# Side-chain swaps in a nanobody against a CHC2-type zinc finger protein

The target is a bacterial zinc finger CHC2-type domain-containing protein.

Target sequence: MRYFSDDLLRRLRNQIAFIGLFNRLAWPHKRRGDQLAFLCPRCGETHSAINPRTNLARCFHCQTNFNPIDFTMSARECDFVEAVHYLAPMLPGEENLTPLE

Starting nanobody, numbered sequentially along the chain: QVQLQESGGGLVQAGGSLRLSCAASGFTISTYSMGWYRQAPGKEREFVAAIGRSGSTLYADSVKGRFTISRDNAKNTVYLQMNSLKPEDTAVYYCAAFRGWGGLGGAYWGQGTQVTVSS

Backbone model:
């Protein structure tokens, strides 16, 4: 079984800004005042916002919360490992993503 | 056979208008969110506008107030009305359909239509 360090996963959940992720994914989004609305990858509606304190994207239609890993998995239709590999280059400085065995 | 076919592109002077159409065949757009993207030569594809299943809309900041996305589920068609066009709007415009379950990985894409805005 391969897995990633807890520190890497914590950084991916907390240090990936959704605006950067949306731009990299070319994901539908817009600023609404101080809020960032996005197209929900689960239900396809747009009533949504980012909570900056928790770094969670929330769709108010289907009441789903997404951290950056969850969002990437849903938006790209990929698994956890693929999402981590996709997100890691977005962290400050490059990291070698050699899985622990 | 699933297909999205864009039309309405062309050459237009700055300040002008164009209306792009995206006709779907092989599926019905009523259960899909629809979007428009664009790509200029040598640049990454960028989001332009999206419309959800209930008609709610999102626009990139660069086009807000100038472009309007709409859908006509009865005609199985999505539109992009582009007003006050600028040279920086020059790009190939792509239509996309996605269900929200699979994100962009499960999306259908058109082949694109060229929009060229001259000074």
């Amino acid at each position: 079984m391969r897995y990633f360090s807890d520190d890497l996963l914590r950084r991916l959940r907390n240090q990936i800004a959704f605006i950067g992720l949306f731009n990299r994914l070319a994901w539908p989004h817009k600023r609404r005042g101080d809020q960032l609305a996005f197209l929900c990858p689960r239900c396809g509606e747009t009533h949504s916002a980012i909570n900056p304190r928790t770094n969670l994207a929330r769709c108010f239609h289907c009441q789903t919360n997404f951290n950056p890993i969850d969002f990437t998995m849903s938006a790209r239709e990929c698994d956890f490992v693929e999402a981590v590999h996709y997100l890691a280059p977005m962290l400050p400085g490059e990291e070698n993503l050699t899985p622990l065995e | 056979q699933v297909q999205l076919q864009e039309s309405g592109g062309g050459l237009v002077q700055a300040g002008g208008s164009l209306r792009l159409s995206c006709a779907a065949s092989g599926f019905t757009i009523s259960t899909y969110s629809m979007g428009w993207y664009r790509q200029a030569p040598g640049k990454e594809r960028e989001f332009v506008a999206a419309i959800g299943r209930s008609g709610s809309t999102l626009y990139a900041d660069s086009v807000k107030g100038r472009f309007t996305i709409s859908r006509d589920n009865a005609k199985n068609t999505v539109y992009l009305q582009m007003n006050s066009l600028k040279p920086e709007d020059t790009a190939v415009y792509y239509c996309a359909a996605f269900r929200g379950w699979g994100g962009l990985g499960g999306a259908y894409w058109g082949q694109g239509t060229q929009v060229t805005v001259s000074s």

All structures and outcomes described here come from computation, and none has been measured in the laboratory.

## 1. S33A/G106H

Predicted binding is improved over the starting design by S33A in CDR1 together with G106H in CDR3. A33 gives up the serine's hydrogen bond to the backbone of target G44 and rests against target L39 and G44, a surface that suits a small nonpolar group. G106 bonds to target E77 through its backbone, whereas H106 both hydrogen-bonds to that residue and lies against it.

Elsewhere, binder R53 gains a backbone hydrogen bond with target G44, and binder F98 meets target W27. Neither swap can be credited alone, and both enter the running best.

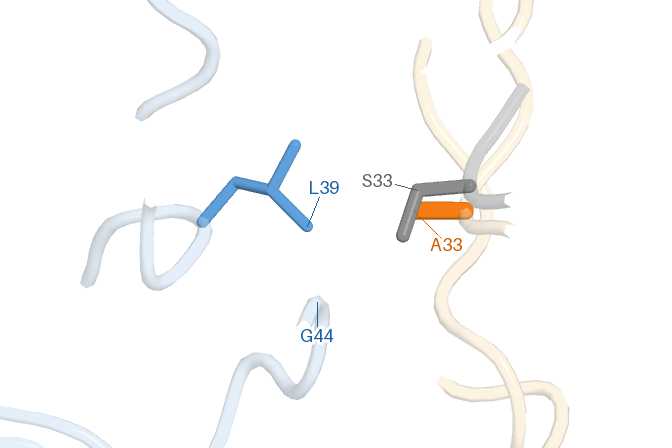
S33A beside target L39 and G44, with the old side chain in gray, the new one in orange and target residues in blue. The close-ups each come from a single predicted structure, whose polar contacts are dashed; the discussion ignores those that don't recur across predictions.

## 2. L58T

With L58T in CDR2, computed binding goes down sharply. The leucine lies among target P28, K30, F38, L39 and T46, and the threonine variant cannot be placed reliably on the target. A shorter, more polar side chain probably fails to fill this largely nonpolar patch. L58 stays.

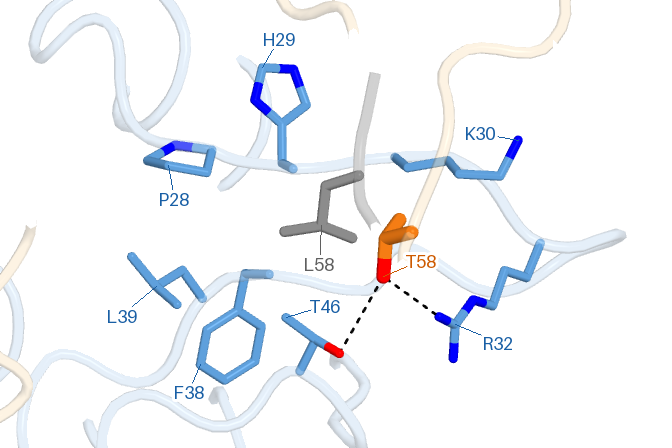
L58T with the surrounding target residues, including P28, K30, F38, L39 and T46.

## 3. L58N/G105L

Pairing L58N with G105L in CDR3 is predicted to be severely damaging. The variant replaces both the well-embedded leucine and a glycine that only grazes target W27, and it yields no trustworthy model of the complex. Given L58T, loss of the leucine is a plausible cause, although G105L may contribute. Neither swap is kept.

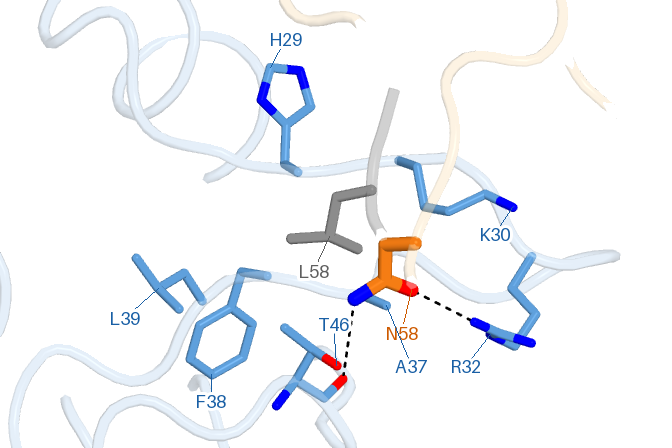
L58N shown with target K30, A37, F38, L39 and T46.

## 4. R53H

The CDR2 swap R53H reduces predicted binding. The arginine hydrogen-bonds to the backbone of target C43, and its own backbone pairs with that of target G44. Histidine keeps the C43 bond but merely leans on G44, while binder S56 gains a hydrogen bond to target E45. The lost backbone pairing may outweigh that gain. The running best retains R53.

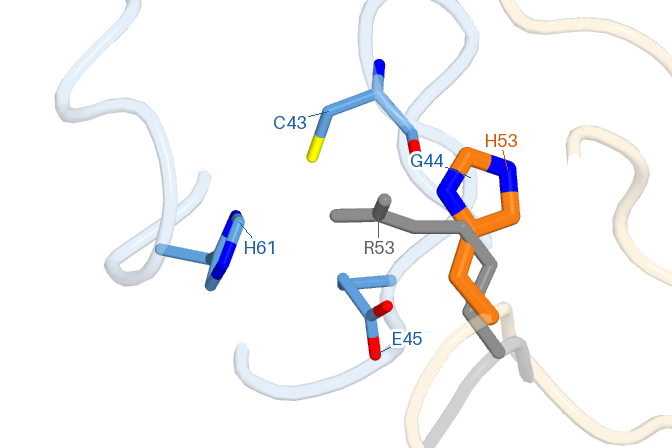
R53H near target C43, G44, E45 and H61.

## 5. W101G

The CDR3 swap W101G is computed to be favorable. Despite its size, the tryptophan makes only marginal contact with target R42 and C43 in the running best. Glycine forms a backbone-to-backbone hydrogen bond with R42, which suggests that shedding an underused ring lets the loop settle better against the target. G101 is carried forward.

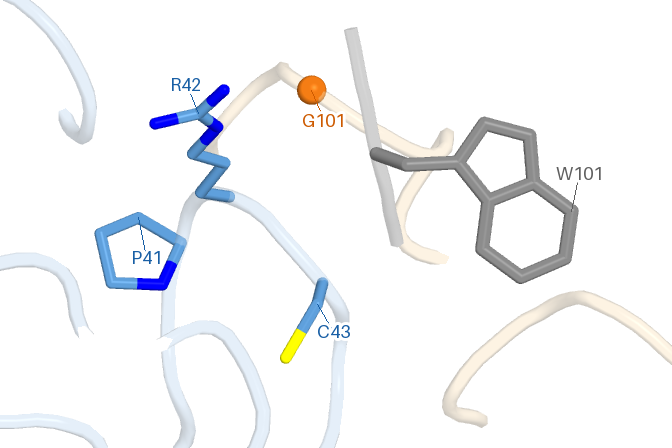
W101G alongside target P41, R42 and C43.

## 6. G52Y/R53N

Predicted binding is greatly reduced by the adjacent CDR2 swaps G52Y/R53N. G52 lightly touches target G44 and T46, and R53 bonds to the backbone of target C43 and G44. The variant has no dependable modelled position, so its contacts are unknown. Tyrosine may be too bulky here, or asparagine may fail to replace the arginine's contacts. Both swaps are dropped.

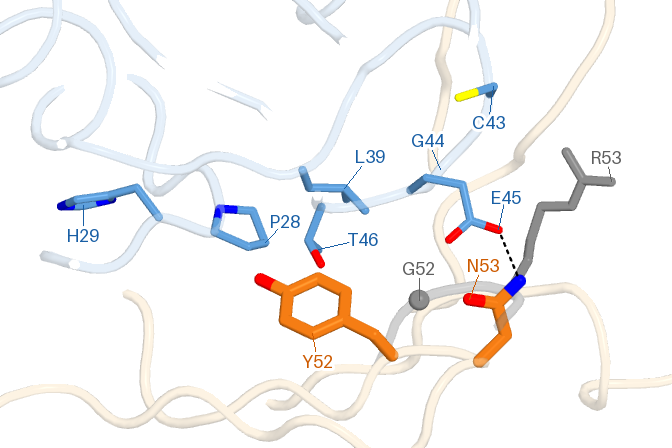
G52Y/R53N with target residues including L39, C43, G44, E45 and T46.

## 7. G103F

G103F in CDR3 leaves predicted binding essentially unchanged. The glycine skims target W27, S74 and A75, whereas phenylalanine lies against W27, a natural partner for an aromatic ring. However, binder R53 loses its close fit with target G44, as does binder H106 with target E77. The gain and losses may cancel, and the running best keeps G103.

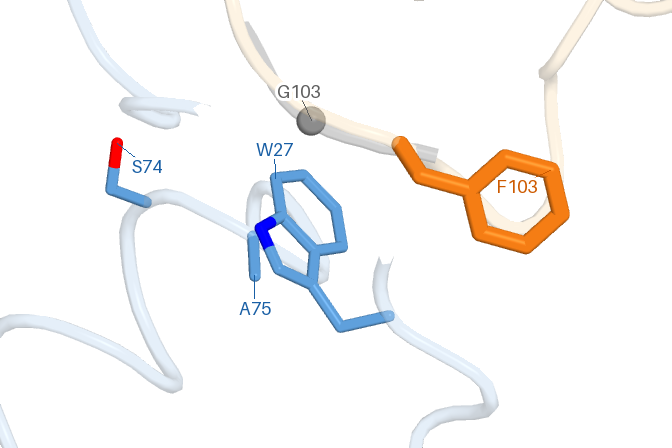
G103F next to target W27, S74 and A75.

## 8. R53S/G101R

The combination R53S/G101R is computed to be strongly unfavorable. S53 hydrogen-bonds to target E45 in place of the arginine's contacts with target C43 and G44. R101 preserves the glycine's backbone bond with target R42, but further along CDR3, L104 loses its backbone bond with target A75. Disrupted backbone pairing in both loops could explain the drop, though the swaps are not separated. Neither is retained.

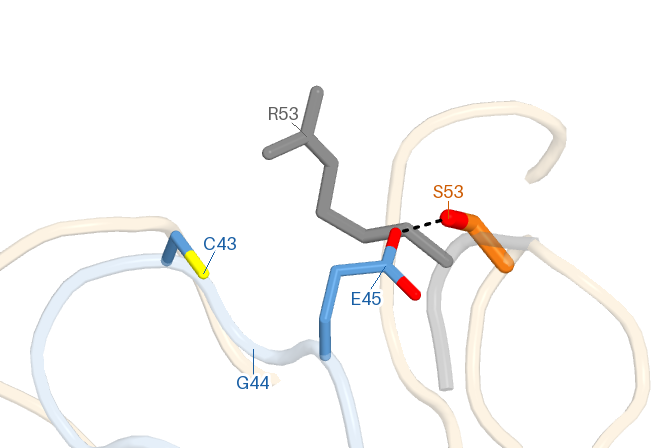
R53S beside target C43, G44 and E45.

## 9. R53L/L104P

Computed binding goes down with R53L/L104P. L53 keeps the backbone pairing with target G44 but loses the arginine's bond to target C43. In CDR3, L104 lies against target W27 and bonds to the backbone of target A75, while proline, which has no amide hydrogen to donate, contacts target A26 instead.

Binder H106 also loses its hydrogen bond to target E77, and the backbone of binder S54 gains one to target E45. Either swap could be responsible for the decline, and the running best stands.

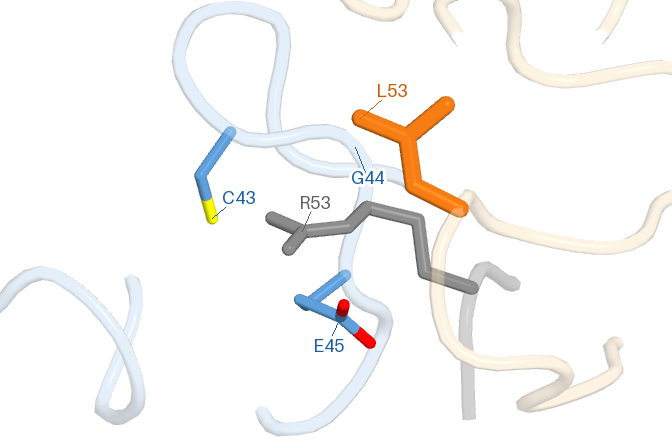
R53L with target C43, G44 and E45.

## 10. Y59N

Y59N in CDR2 is predicted to be advantageous. The tyrosine sits at the edge of the interface, just reaching target H29, and asparagine makes similarly faint contact with target H29 and K30. These contacts do not explain the gain. N59 joins the running best.

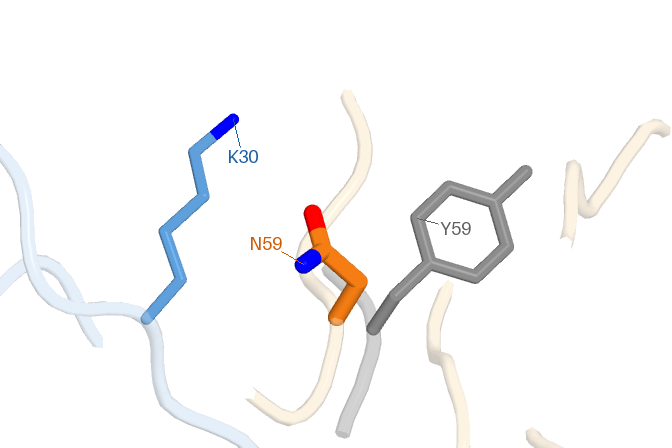
Y59N near target K30.

## 11. L58Q/G101F

The variant L58Q/G101F shows a large reduction in predicted binding. Glutamine keeps the leucine's contacts with target P28, H29, K30, F38 and T46 and adds a hydrogen bond to the H29 backbone, but it loses target A37 and L39. Binder position 101 is peripheral in both models, with glycine brushing target P41, R42 and C43 and phenylalanine brushing target P41 and E77.

A new polar bond seems not to make up for lost nonpolar contact at position 58, although F101 may also carry a cost. Both swaps are discarded.

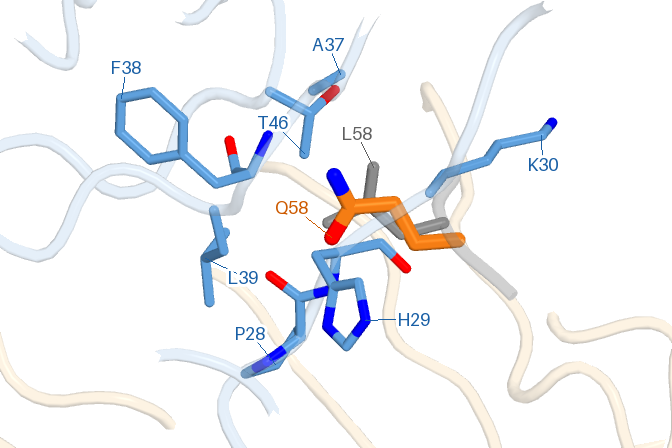
L58Q among target P28, H29, K30, A37, F38, L39 and T46.

## 12. N59Y/L104P

Together, N59Y and L104P are predicted to be highly damaging. Y59 touches target H29 and K30 as lightly as N59 does. P104 remains against target W27 but lacks the leucine's backbone bond with target A75. Binder R53 gains a salt bridge to target E45 while losing its hold on target G44, and binder Y37 no longer rests against target A26.

Both variants containing P104 fare poorly, consistent with proline distorting CDR3, but this one also reverses a favorable swap. N59 and L104 remain.

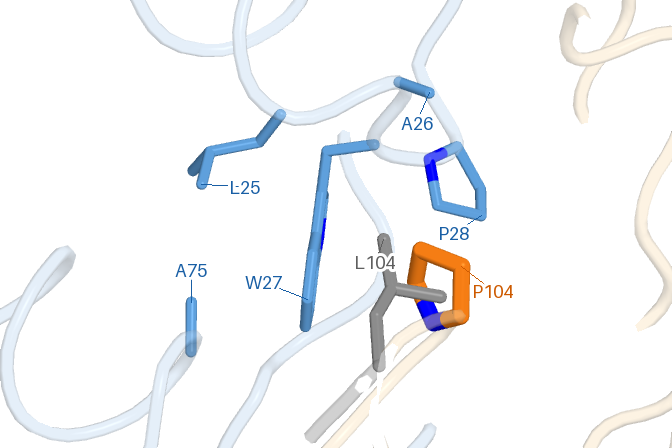
L104P with target L25, A26, W27, P28 and A75.

## 13. G100V

G100V in CDR3 is predicted to be tolerated, with no clear gain. The glycine sits at the fringe of target P41 and R42, whereas valine fits against target C43, and binder R99 forms a new salt bridge with target E77. The contacts do not reveal why these additions bring no benefit. The running best keeps G100.

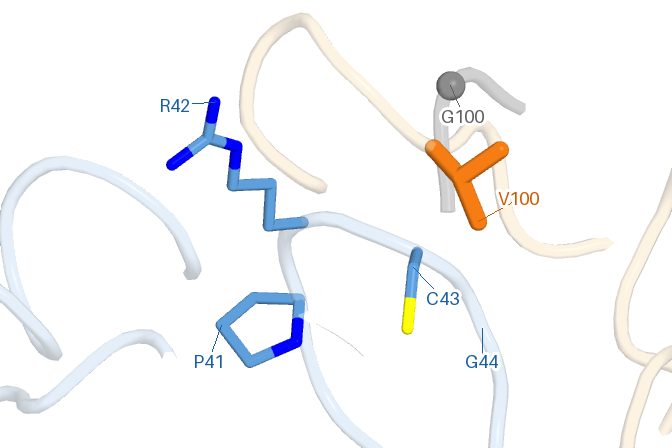
G100V beside target P41, R42, C43 and G44.

## 14. S56N

Computed binding stays about level with S56N in CDR2. Serine hydrogen-bonds to target T46, while asparagine makes only glancing contact with it. That bond therefore appears to contribute little. The swap is not adopted.

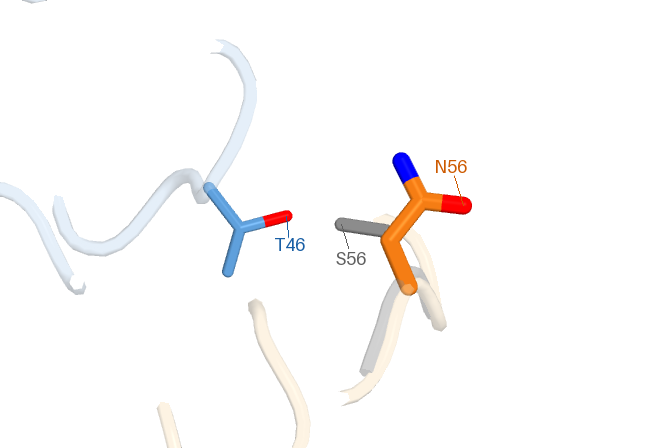
S56N next to target T46.

## 15. S56G/H106S

With S56G/H106S, computed binding goes up. G56 forfeits the serine's hydrogen bond to target T46, which S56N already suggests is dispensable. H106 lies against target E77 and hydrogen-bonds to it, whereas S106 bonds to it through both backbone and side chain. A small hydroxyl beside a backbone amide is well suited to holding a carboxylate, but added flexibility at position 56 could also help. Both swaps pass into the running best.

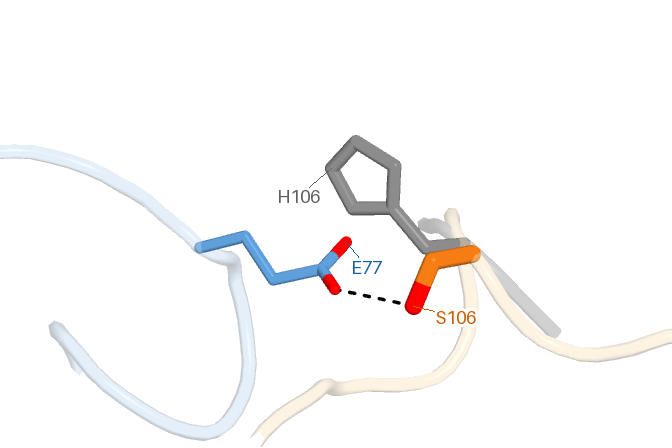
H106S beside target E77.

## 16. L58E/N59Y

The CDR2 pair L58E/N59Y is computed to be very unfavorable. Like glutamine, glutamate keeps much of the leucine's footprint but loses target A37 and L39. It adds a hydrogen bond to the backbone of target K30, and binder F47 gains contact with target A26. Y59, like N59, scarcely reaches target H29 and K30.

Placing a charge in a nonpolar patch is probably costly, and undoing Y59N may add to the loss. Neither swap is kept.

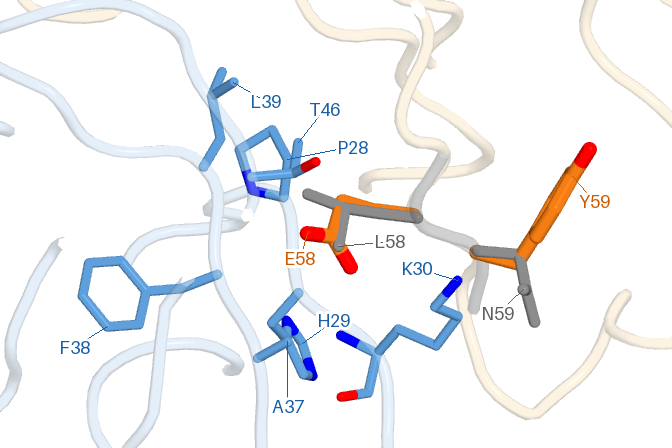
L58E/N59Y among target P28, H29, K30, A37, F38, L39 and T46.

## Final design

The overall best is variant 15, which carries S33A/S56G/Y59N/W101G/G106S relative to the start. Its predicted binding is greatly improved, and its interface is modelled with confidence.

Final sequence: QVQLQESGGGLVQAGGSLRLSCAASGFTISTYAMGWYRQAPGKEREFVAAIGRSGGTLNADSVKGRFTISRDNAKNTVYLQMNSLKPEDTAVYYCAAFRGGGGLGSAYWGQGTQVTVSS

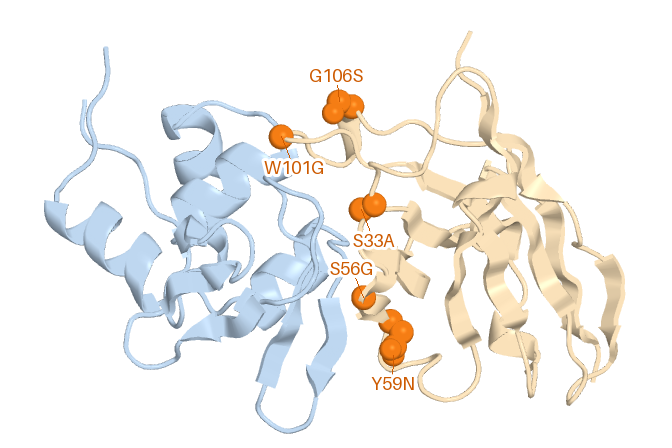
The final complex, with the target in pale blue, the binder in pale orange and the side chains that differ from the start as orange spheres.

## What the target wants from a binder

The predictions favor leucine at binder position 58, where it covers the patch around target P28, A37, F38 and L39. Small nonpolar residues at binder positions 33 and 50 and aromatic ones at 47 and 98 add contact with target P28 or L39, while binder L104 rests against target W27.

Around this core, the favored designs hydrogen-bond to the target's backbone, with binder R53 engaging C43 and G44 and binder Y37 engaging A26. Glycine is preferred to tryptophan at binder position 101, although its backbone bond varies between models and ends on target P41. Binder S106 and the G103 backbone hold target E77, binder S54 bonds to target E45, and binder D61 forms a salt bridge with target R31. Positions 37, 47, 50, 54, 61 and 98 are never varied, so their roles rest on modelled contacts alone.

The predictions argue most strongly against polar or charged residues at binder position 58, and also against replacing R53. Tyrosine at 52, proline at 104 and arginine or phenylalanine at 101 are suspect, though each appears only alongside another swap. Added bulk at 100 or 103 brings no computed benefit, and the hydrogen bond from position 56 appears expendable.